# Interface mutations in a minibinder against ribosomal protein bL21

Target, the bacterial large ribosomal subunit protein bL21: MYAIIETGGKQYRVSPGDVVEVEKLPQEEGAPVTFDRVLLVADGEKVQVGNPFLPGVTVKGTLLGQIKGKKIIVFKYRAKTNYRRKKGHRQRLSRVRIESIEG

Starting binder, 64 residues: EEDFDEIIIAFLKLFGIEILDEIMRRLGIKVSRKDGTLTVSRRELEKNAPEFREEFERRLRERR

In silico complex, binder last:
């Protein structure tokens, strides 16, 4: 069983027990997280698709920590500007443990 | 391998659930509608994935 949720303008496939890294969320470490923008739920052979969100379906999780994402390697491709060579930009992410898909 | 679910969601966002429903029925995919949502078998989706993607691309060309 899994769901596809939308948060921070991006989609994530999640199952209970997964740890996912999503666009930064405001919660504190250890706080509960609820995702109510659920686009799709698959449970075995049954696939439900919302319009665009499934009404009454939520995904519950626990925020595990705030982290920095991967470094973008764009400045290695272009060598002409000091600004880009000086530092990488990292996407800020939140690690969330998925507890349940409810609805 | 690419998740076919992402293709379904892209189609839904671009054309809406009514057109998605219509295309699936045209392809012979059994679908059920409740409360504005659509339910379909994973097996049916995977079986018809090439034809669905082709129809998606055709509709993209017809949309300006």
């Amino acid at each position: 069983m899994y769901a596809i949720i939308e948060t921070g303008g991006k989609q994530y496939r999640v199952s209970p027990g997964d740890v996912v890294e999503v666009e930064k969320l405001p919660q504190e470490e250890g706080a509960p997280v609820t995702f109510d923008r659920v686009l799709l739920v698959a449970d075995g052979e049954k696939v439900q698709v919302g319009n665009p969100f499934l009404p009454g379906v939520t995904v519950k999780g626990t925020l595990l920590g705030q982290i920095k994402g991967k470094k973008i390697i764009v400045f290695k491709y272009r060598a002409k500007t000091n600004y880009r060579r000086k530092k990488g930009h990292r996407q800020r992410l939140s690690r969330v443990r998925i507890e349940s898909i409810e609805g | 391998e690419e998740d076919f679910d992402e293709i379904i969601i892209a189609f839904l966002k671009l054309f809406g659930i009514e057109i998605l429903d219509e295309i699936m029925r045209r392809l012979g995919i059994k679908v059920s509608r409740k409360d504005g949502t659509l339910t379909v078998s994973r097996r049916e989706l995977e079986k018809n994935a090439p034809e669905f993607r082709e129809e998606f691309e055709r509709r993209l060309r017809e949309r300006r």

## The site

The binder's second strand pairs with a target strand, with backbone hydrogen bonds from binder L38 and V40 to target V49 and V47. Helix 1 covers a hydrophobic patch formed by target I4, L39, L40, V49 and P52, and makes salt bridges to target E6 and R13. Helix 2 reaches target N51, while helix 3 meets target Y2, E45 and V47.

All structures and binding outcomes here are computed, not measured. Each mutant is built on and compared with the template, the best design up to that point.

## The paired strand and its surroundings

D35→N removes the charge from a binder loop residue that only grazes target P55. Carrying this mutation, the binder is predicted to be essentially unchanged in binding, and the template stays. N35 is just as marginal a contact, which probably explains why the charge matters little.

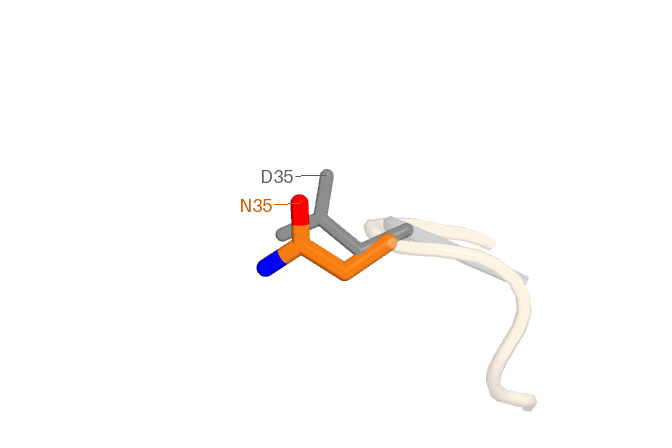
D35→N, with the old side chain in gray and the new one in orange; target residues, blue in close-ups, are too distant to be drawn here. Each close-up shows one of several predicted models, with close polar atoms joined by dashes; some don't hold up in repeat predictions, and the text doesn't count them.

K13→I + L38→S alters a helix 1 lysine that forms a salt bridge with target E6 and a strand residue paired with target V49. Given these mutations, the model would expect greatly diminished binding, and they are dropped. The binder cannot be placed reliably on the target. Losing the charge pair or putting a small polar residue in the strand could each be responsible.

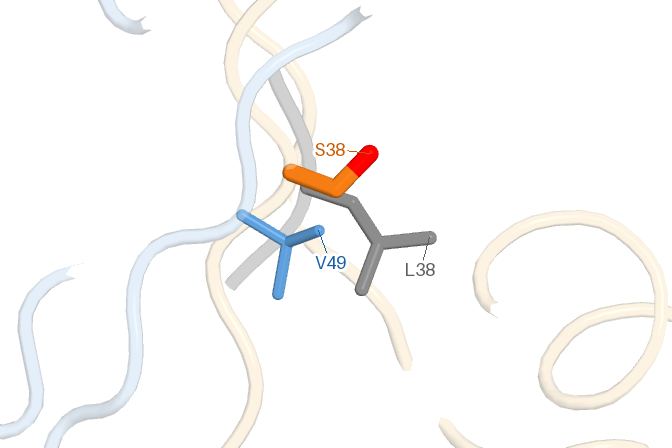
L38→S, shown with target V49.

L20→Y + T39→F puts aromatic rings at a helix 2 position that brushes target V49 and a strand position that rests against target K46. Our model suggests that the pair strongly hinders recognition of the target, so the template is kept. No dependable bound arrangement emerges. The rings may crowd the fold or the interface, but there are no contacts from which to judge.

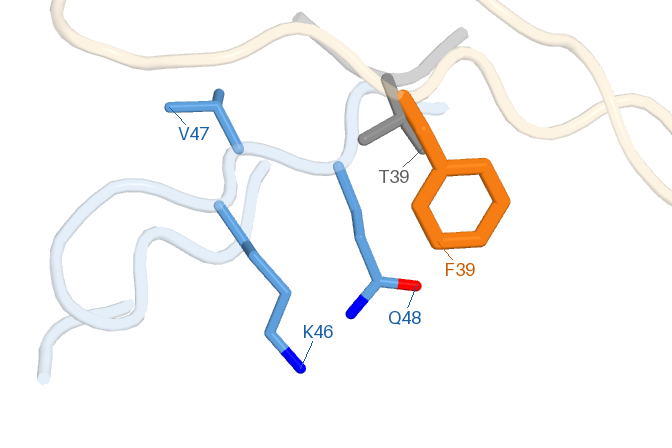
T39→F, shown with target K46, V47 and Q48.

## Helices 1 and 2 over the hydrophobic patch

I9→V trims one carbon from a helix 1 side chain lying against target I4, L39 and L40. Carrying it, the binder is greatly improved in predicted binding and becomes the template. V9 keeps the same partners, while binder E6 gains contact with target I4 and a salt bridge to target R13, and binder L12 reaches target V49. The smaller side chain may let the helix settle more closely.

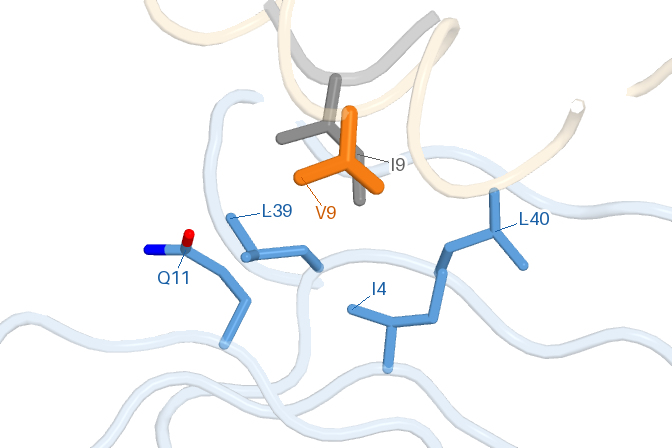
I9→V, shown with target I4, Q11, L39 and L40.

E6→D + L12→Y shortens the binder glutamate that meets target I4 and R13, and replaces the leucine on target V49 and P52. Given this pair, the model would expect much weaker binding, and the template stands. Binder D6 keeps the salt bridge but loses target I4. Binder Y12 retains the leucine's partners, adds target L39 and G50, and hydrogen bonds to the backbone of target L39 and P52. Binder V40 no longer packs against target V47. The shorter acid, the bulkier ring or both may unsettle the fit despite the added contacts.

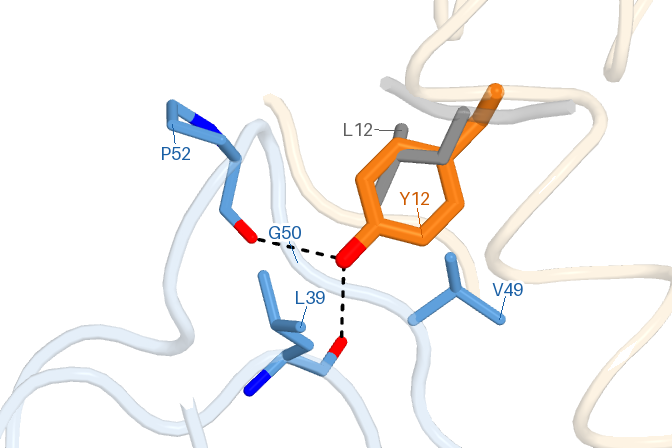
L12→Y, shown with target L39, V49, G50 and P52.

E6→Q alone neutralizes the binder side chain on target I4 and R13 while preserving its length. Our model suggests that this severely hinders recognition, and the mutant is set aside. Q6 scarcely reaches target I4 and has no salt bridge, and binder D5 loses contact with target L40. Binder E2 pairs with target R13 instead, apparently without compensating. In this template, the charge at position 6 seems to help seat the helix.

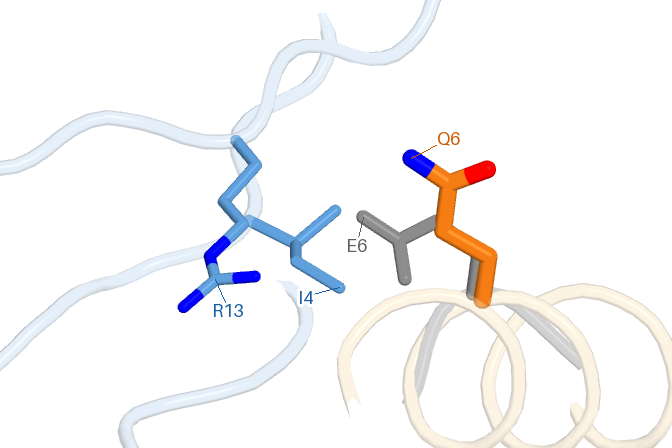
Binder E6→Q, shown with target I4 and R13.

E6→Y + R43→H replaces the same glutamate, together with a helix 3 arginine whose backbone hydrogen bonds to target E45. Carrying both, the binder is predicted to be impaired in binding, and neither is retained. H43 preserves the backbone bond. Binder Y6 spreads over target I4, Q11, Y12 and R13 and hydrogen bonds to the backbone of R13. Broader packing may only partly make up for the salt bridge, though the histidine could also contribute to the loss.

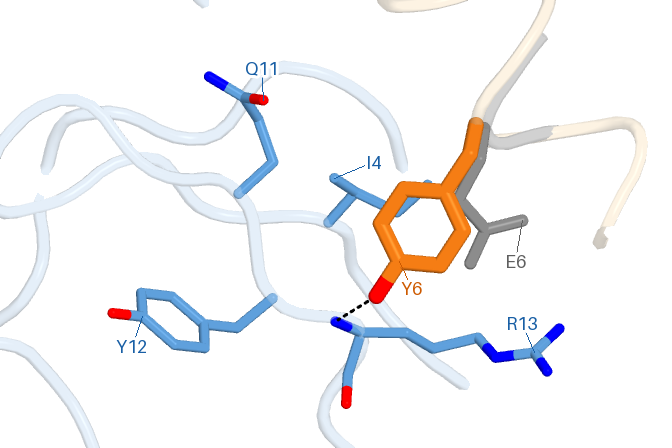
Binder E6→Y, shown with target I4, Q11, Y12 and R13.

L12→M + I17→L changes the helix 1 residue on target V49 and P52 and the helix 2 residue on target N51. Given these mutations, the model would expect improved binding, and both join V9 in the template. The earlier contacts persist, with M12 adding target G50 and L17 adding target V49. These nonpolar side chains plausibly fit better where the target strand turns into a loop, although their contributions cannot be separated.

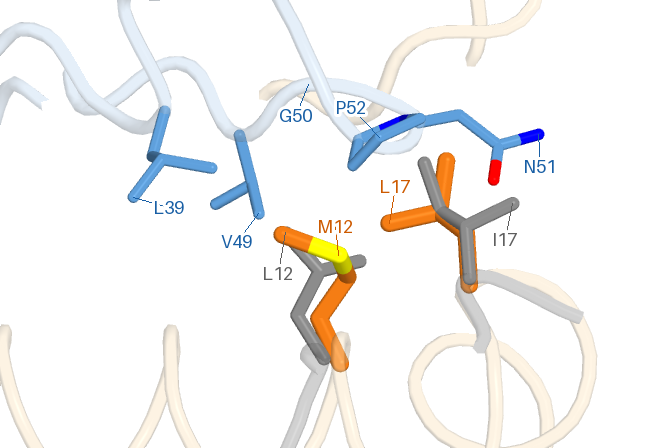
L12→M + I17→L, shown with target L39, V49, G50, N51 and P52.

## The strand and its flanking helices

F4→L + V40→A shrinks a helix 1 residue with no persistent target contact and a strand residue that both pairs with and packs against target V47. Our model suggests that the combination enhances recognition, and it becomes the template. L4 still has no stable partner on the target, and A40 keeps only the backbone bond. The contacts do not explain the gain.

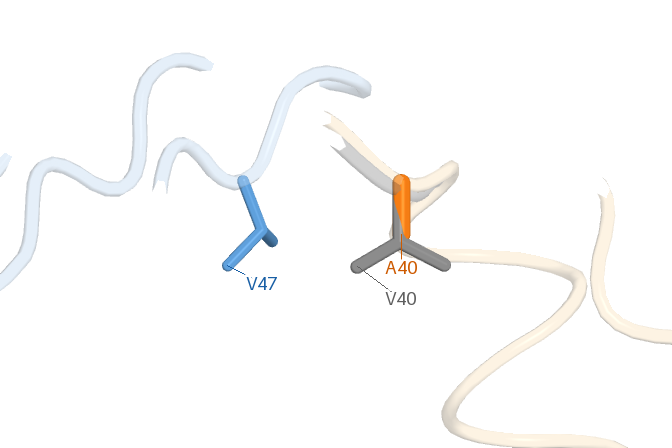
V40→A, shown with target V47.

M12→I + R43→K exchanges the methionine, now on target V49 and P52, and the arginine whose backbone bonds to target E45. Carrying this pair, the binder is heavily impaired in modelled binding, so the template is unchanged. Both new residues keep those contacts, but binder L17 loses target V49 while binder D5 gains target I4. Isoleucine branches close to the backbone and may disturb the neighbouring packing, though an effect of the lysine is not excluded.

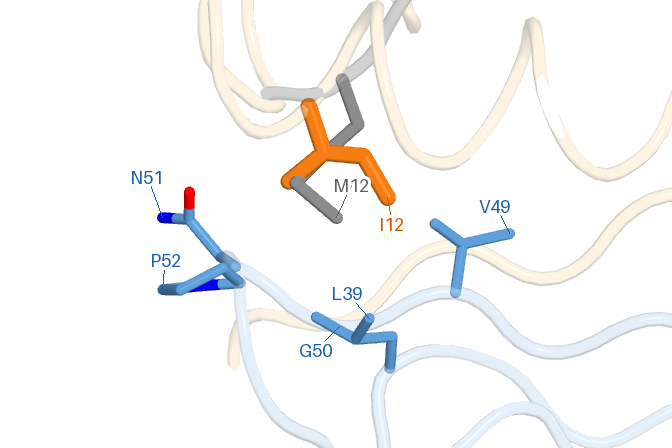
M12→I, shown with target L39, V49, G50, N51 and P52.

K13→Q + R42→F removes two positive charges. Binder K13 pairs with target E6, while binder R42 hydrogen bonds to target Y2, lies along target E45 and V47, and shares a backbone bond with E45. Given these mutations, the model would expect diminished binding, and they are not kept. Q13 only skims target Q11 and L39. F42 keeps the backbone bond and rests on target K46 and V47, but loses Y2. Binder R43 and L45 also lose their target contacts. The broken polar interactions probably outweigh new contacts made by binder D5 and I8.

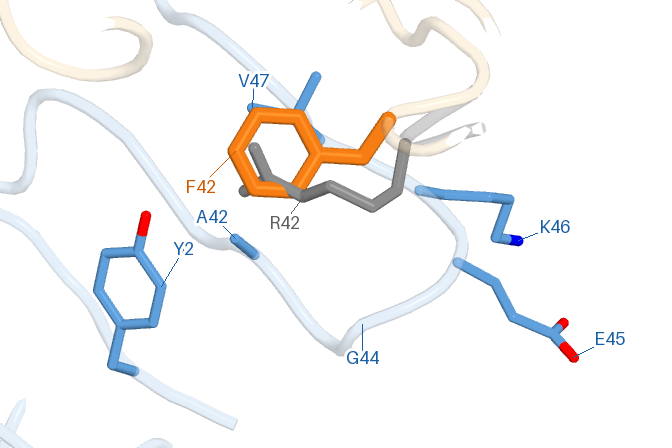
R42→F, shown with target Y2, A42, G44, E45, K46 and V47.

L38→V shortens a strand residue that now meets target V49 through both backbone and side chain. Our model suggests that it hinders recognition, and leucine stays. V38 retains only the backbone bond. Binder L17 loses target V49 and N51, and binder M12 shifts from target P52 to G50 and N51. Although valine generally suits strands, leucine's reach appears to support the hydrophobic cluster around target V49.

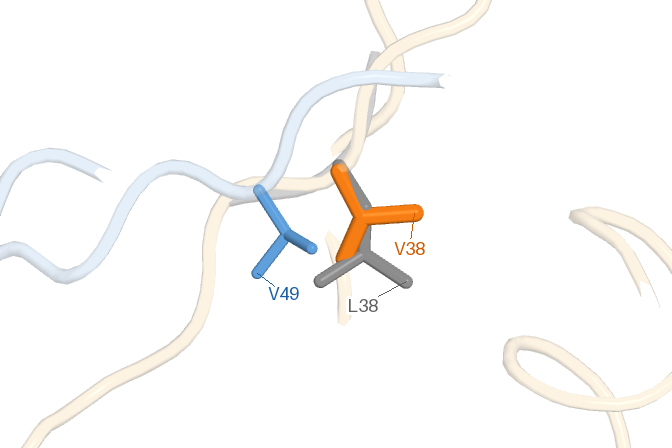
L38→V, shown with target V49.

L17→Q + R42→T places neutral polar residues at the leucine touching target V49 and N51 and the arginine touching target Y2, E45 and V47. Carrying them, the binder is predicted to bind far less well, and the template holds. Q17 trades packing against target V49 for hydrogen bonds to the backbone of V49 and G50. T42 bonds to the backbone of target E45 and K46 but loses Y2 and V47, and binder R43 loses its backbone bond. The new hydrogen bonds may not repay the lost contacts and the cost of shedding water.

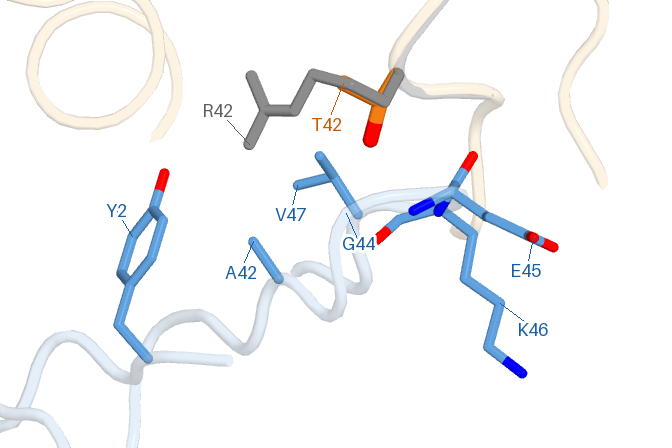
R42→T, shown with target Y2, A42, G44, E45, K46 and V47.

A40→V restores the original residue where alanine makes only a backbone bond to target V47. Given this reversal, the model would expect roughly unaltered binding, and A40 remains in the template. Valine regains side-chain contact with target V47 to no evident benefit. This suggests that the earlier gain from F4→L + V40→A comes mainly from L4, perhaps through the binder's own fold.

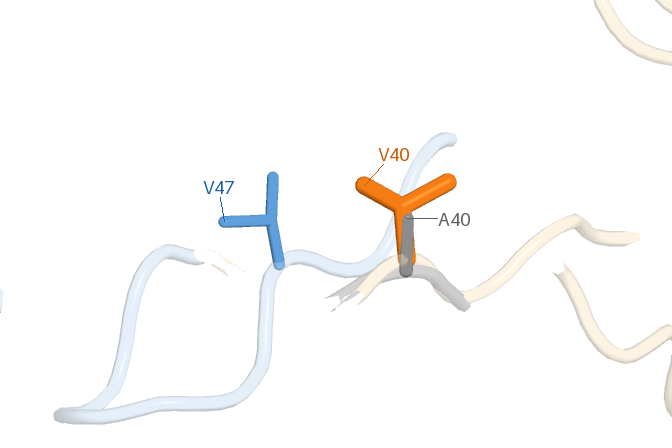
A40→V, shown with target V47.

L38→H + R42→L replaces the leucine on target V49 and the arginine spanning target Y2, E45 and V47. Our model suggests that the pair greatly hinders recognition, and it is discarded. Both positions keep their backbone bonds, but H38 stops packing against target V49. L42 touches target G44 and E45 while losing Y2 and V47, and binder R43 again loses its bond. Backbone pairing seems insufficient without the side-chain contacts, though neither mutation is tested alone.

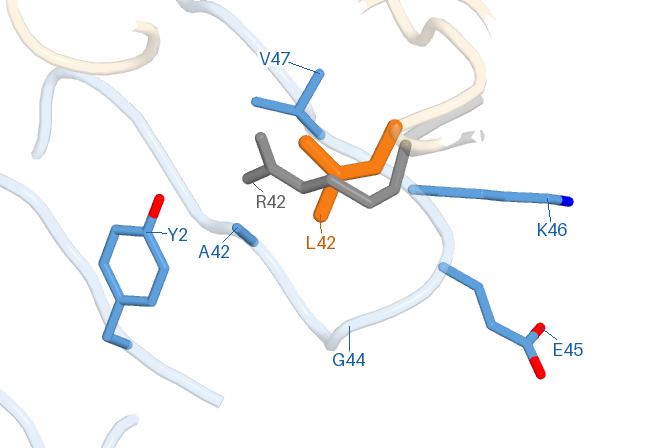
R42→L, shown with target Y2, A42, G44, E45, K46 and V47.

## The loop before the strand

D35→N, now made on the current template, again alters the aspartate at the fringe of target P55. Carrying it, the binder is about unchanged in predicted binding, and D35 is kept. N35 makes no lasting target contact, consistent with a peripheral position.

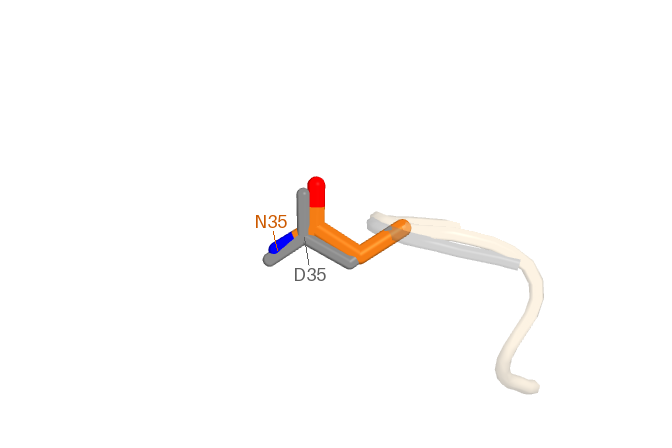
D35→N, with no target residue near enough to be drawn.

## The whole interface

The best design carries F4→L + I9→V + L12→M + I17→L + V40→A: EEDLDEIIVAFMKLFGLEILDEIMRRLGIKVSRKDGTLTASRRELEKNAPEFREEFERRLRERR

Its interface is modelled with confidence, and its predicted binding is far better than that of the starting binder.

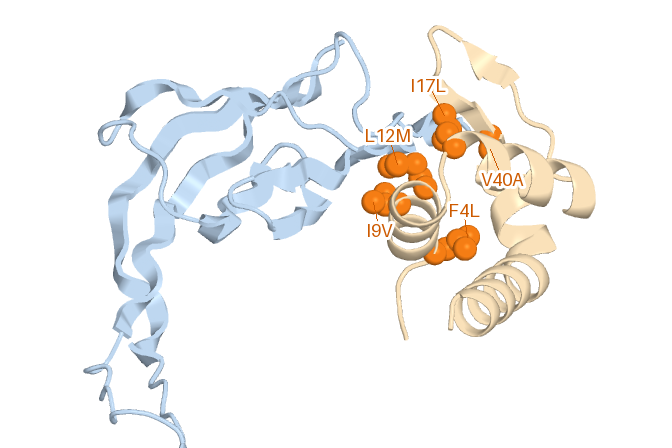
The final complex, with the target in pale blue, the binder in pale orange and side chains that differ from the start as orange spheres.

The predictions favor a binder that pairs its backbone with target E45, V47 and V49 through positions 42, 40 and 38, then surrounds target V49 with nonpolar side chains. Leucine is preferred at binder position 38, along with the combination of M12 and L17. Valine is favored over isoleucine at position 9, facing target L39 and L40. Position 40 accepts alanine or valine, position 35 accepts aspartate or asparagine, and L4 appears to help indirectly.

Around this core, the predictions favor keeping binder R42 for target Y2 and V47, and binder K13 for target E6, although both are changed only in double mutants. Glutamate is preferred at binder position 6, even though its salt bridge is not among the final contacts, where binder D3 pairs with target R13.

The predictions argue against neutralizing binder E6 or shortening L38. On the less direct evidence of double mutants, they also disfavor polar residues at 17 or 38, tyrosine or isoleucine at 12, and aromatic rings at 20 and 39 together. Extra contacts and hydrogen bonds do not by themselves improve predicted binding, especially when they displace the packing around target V49 or the polar interactions at the rim.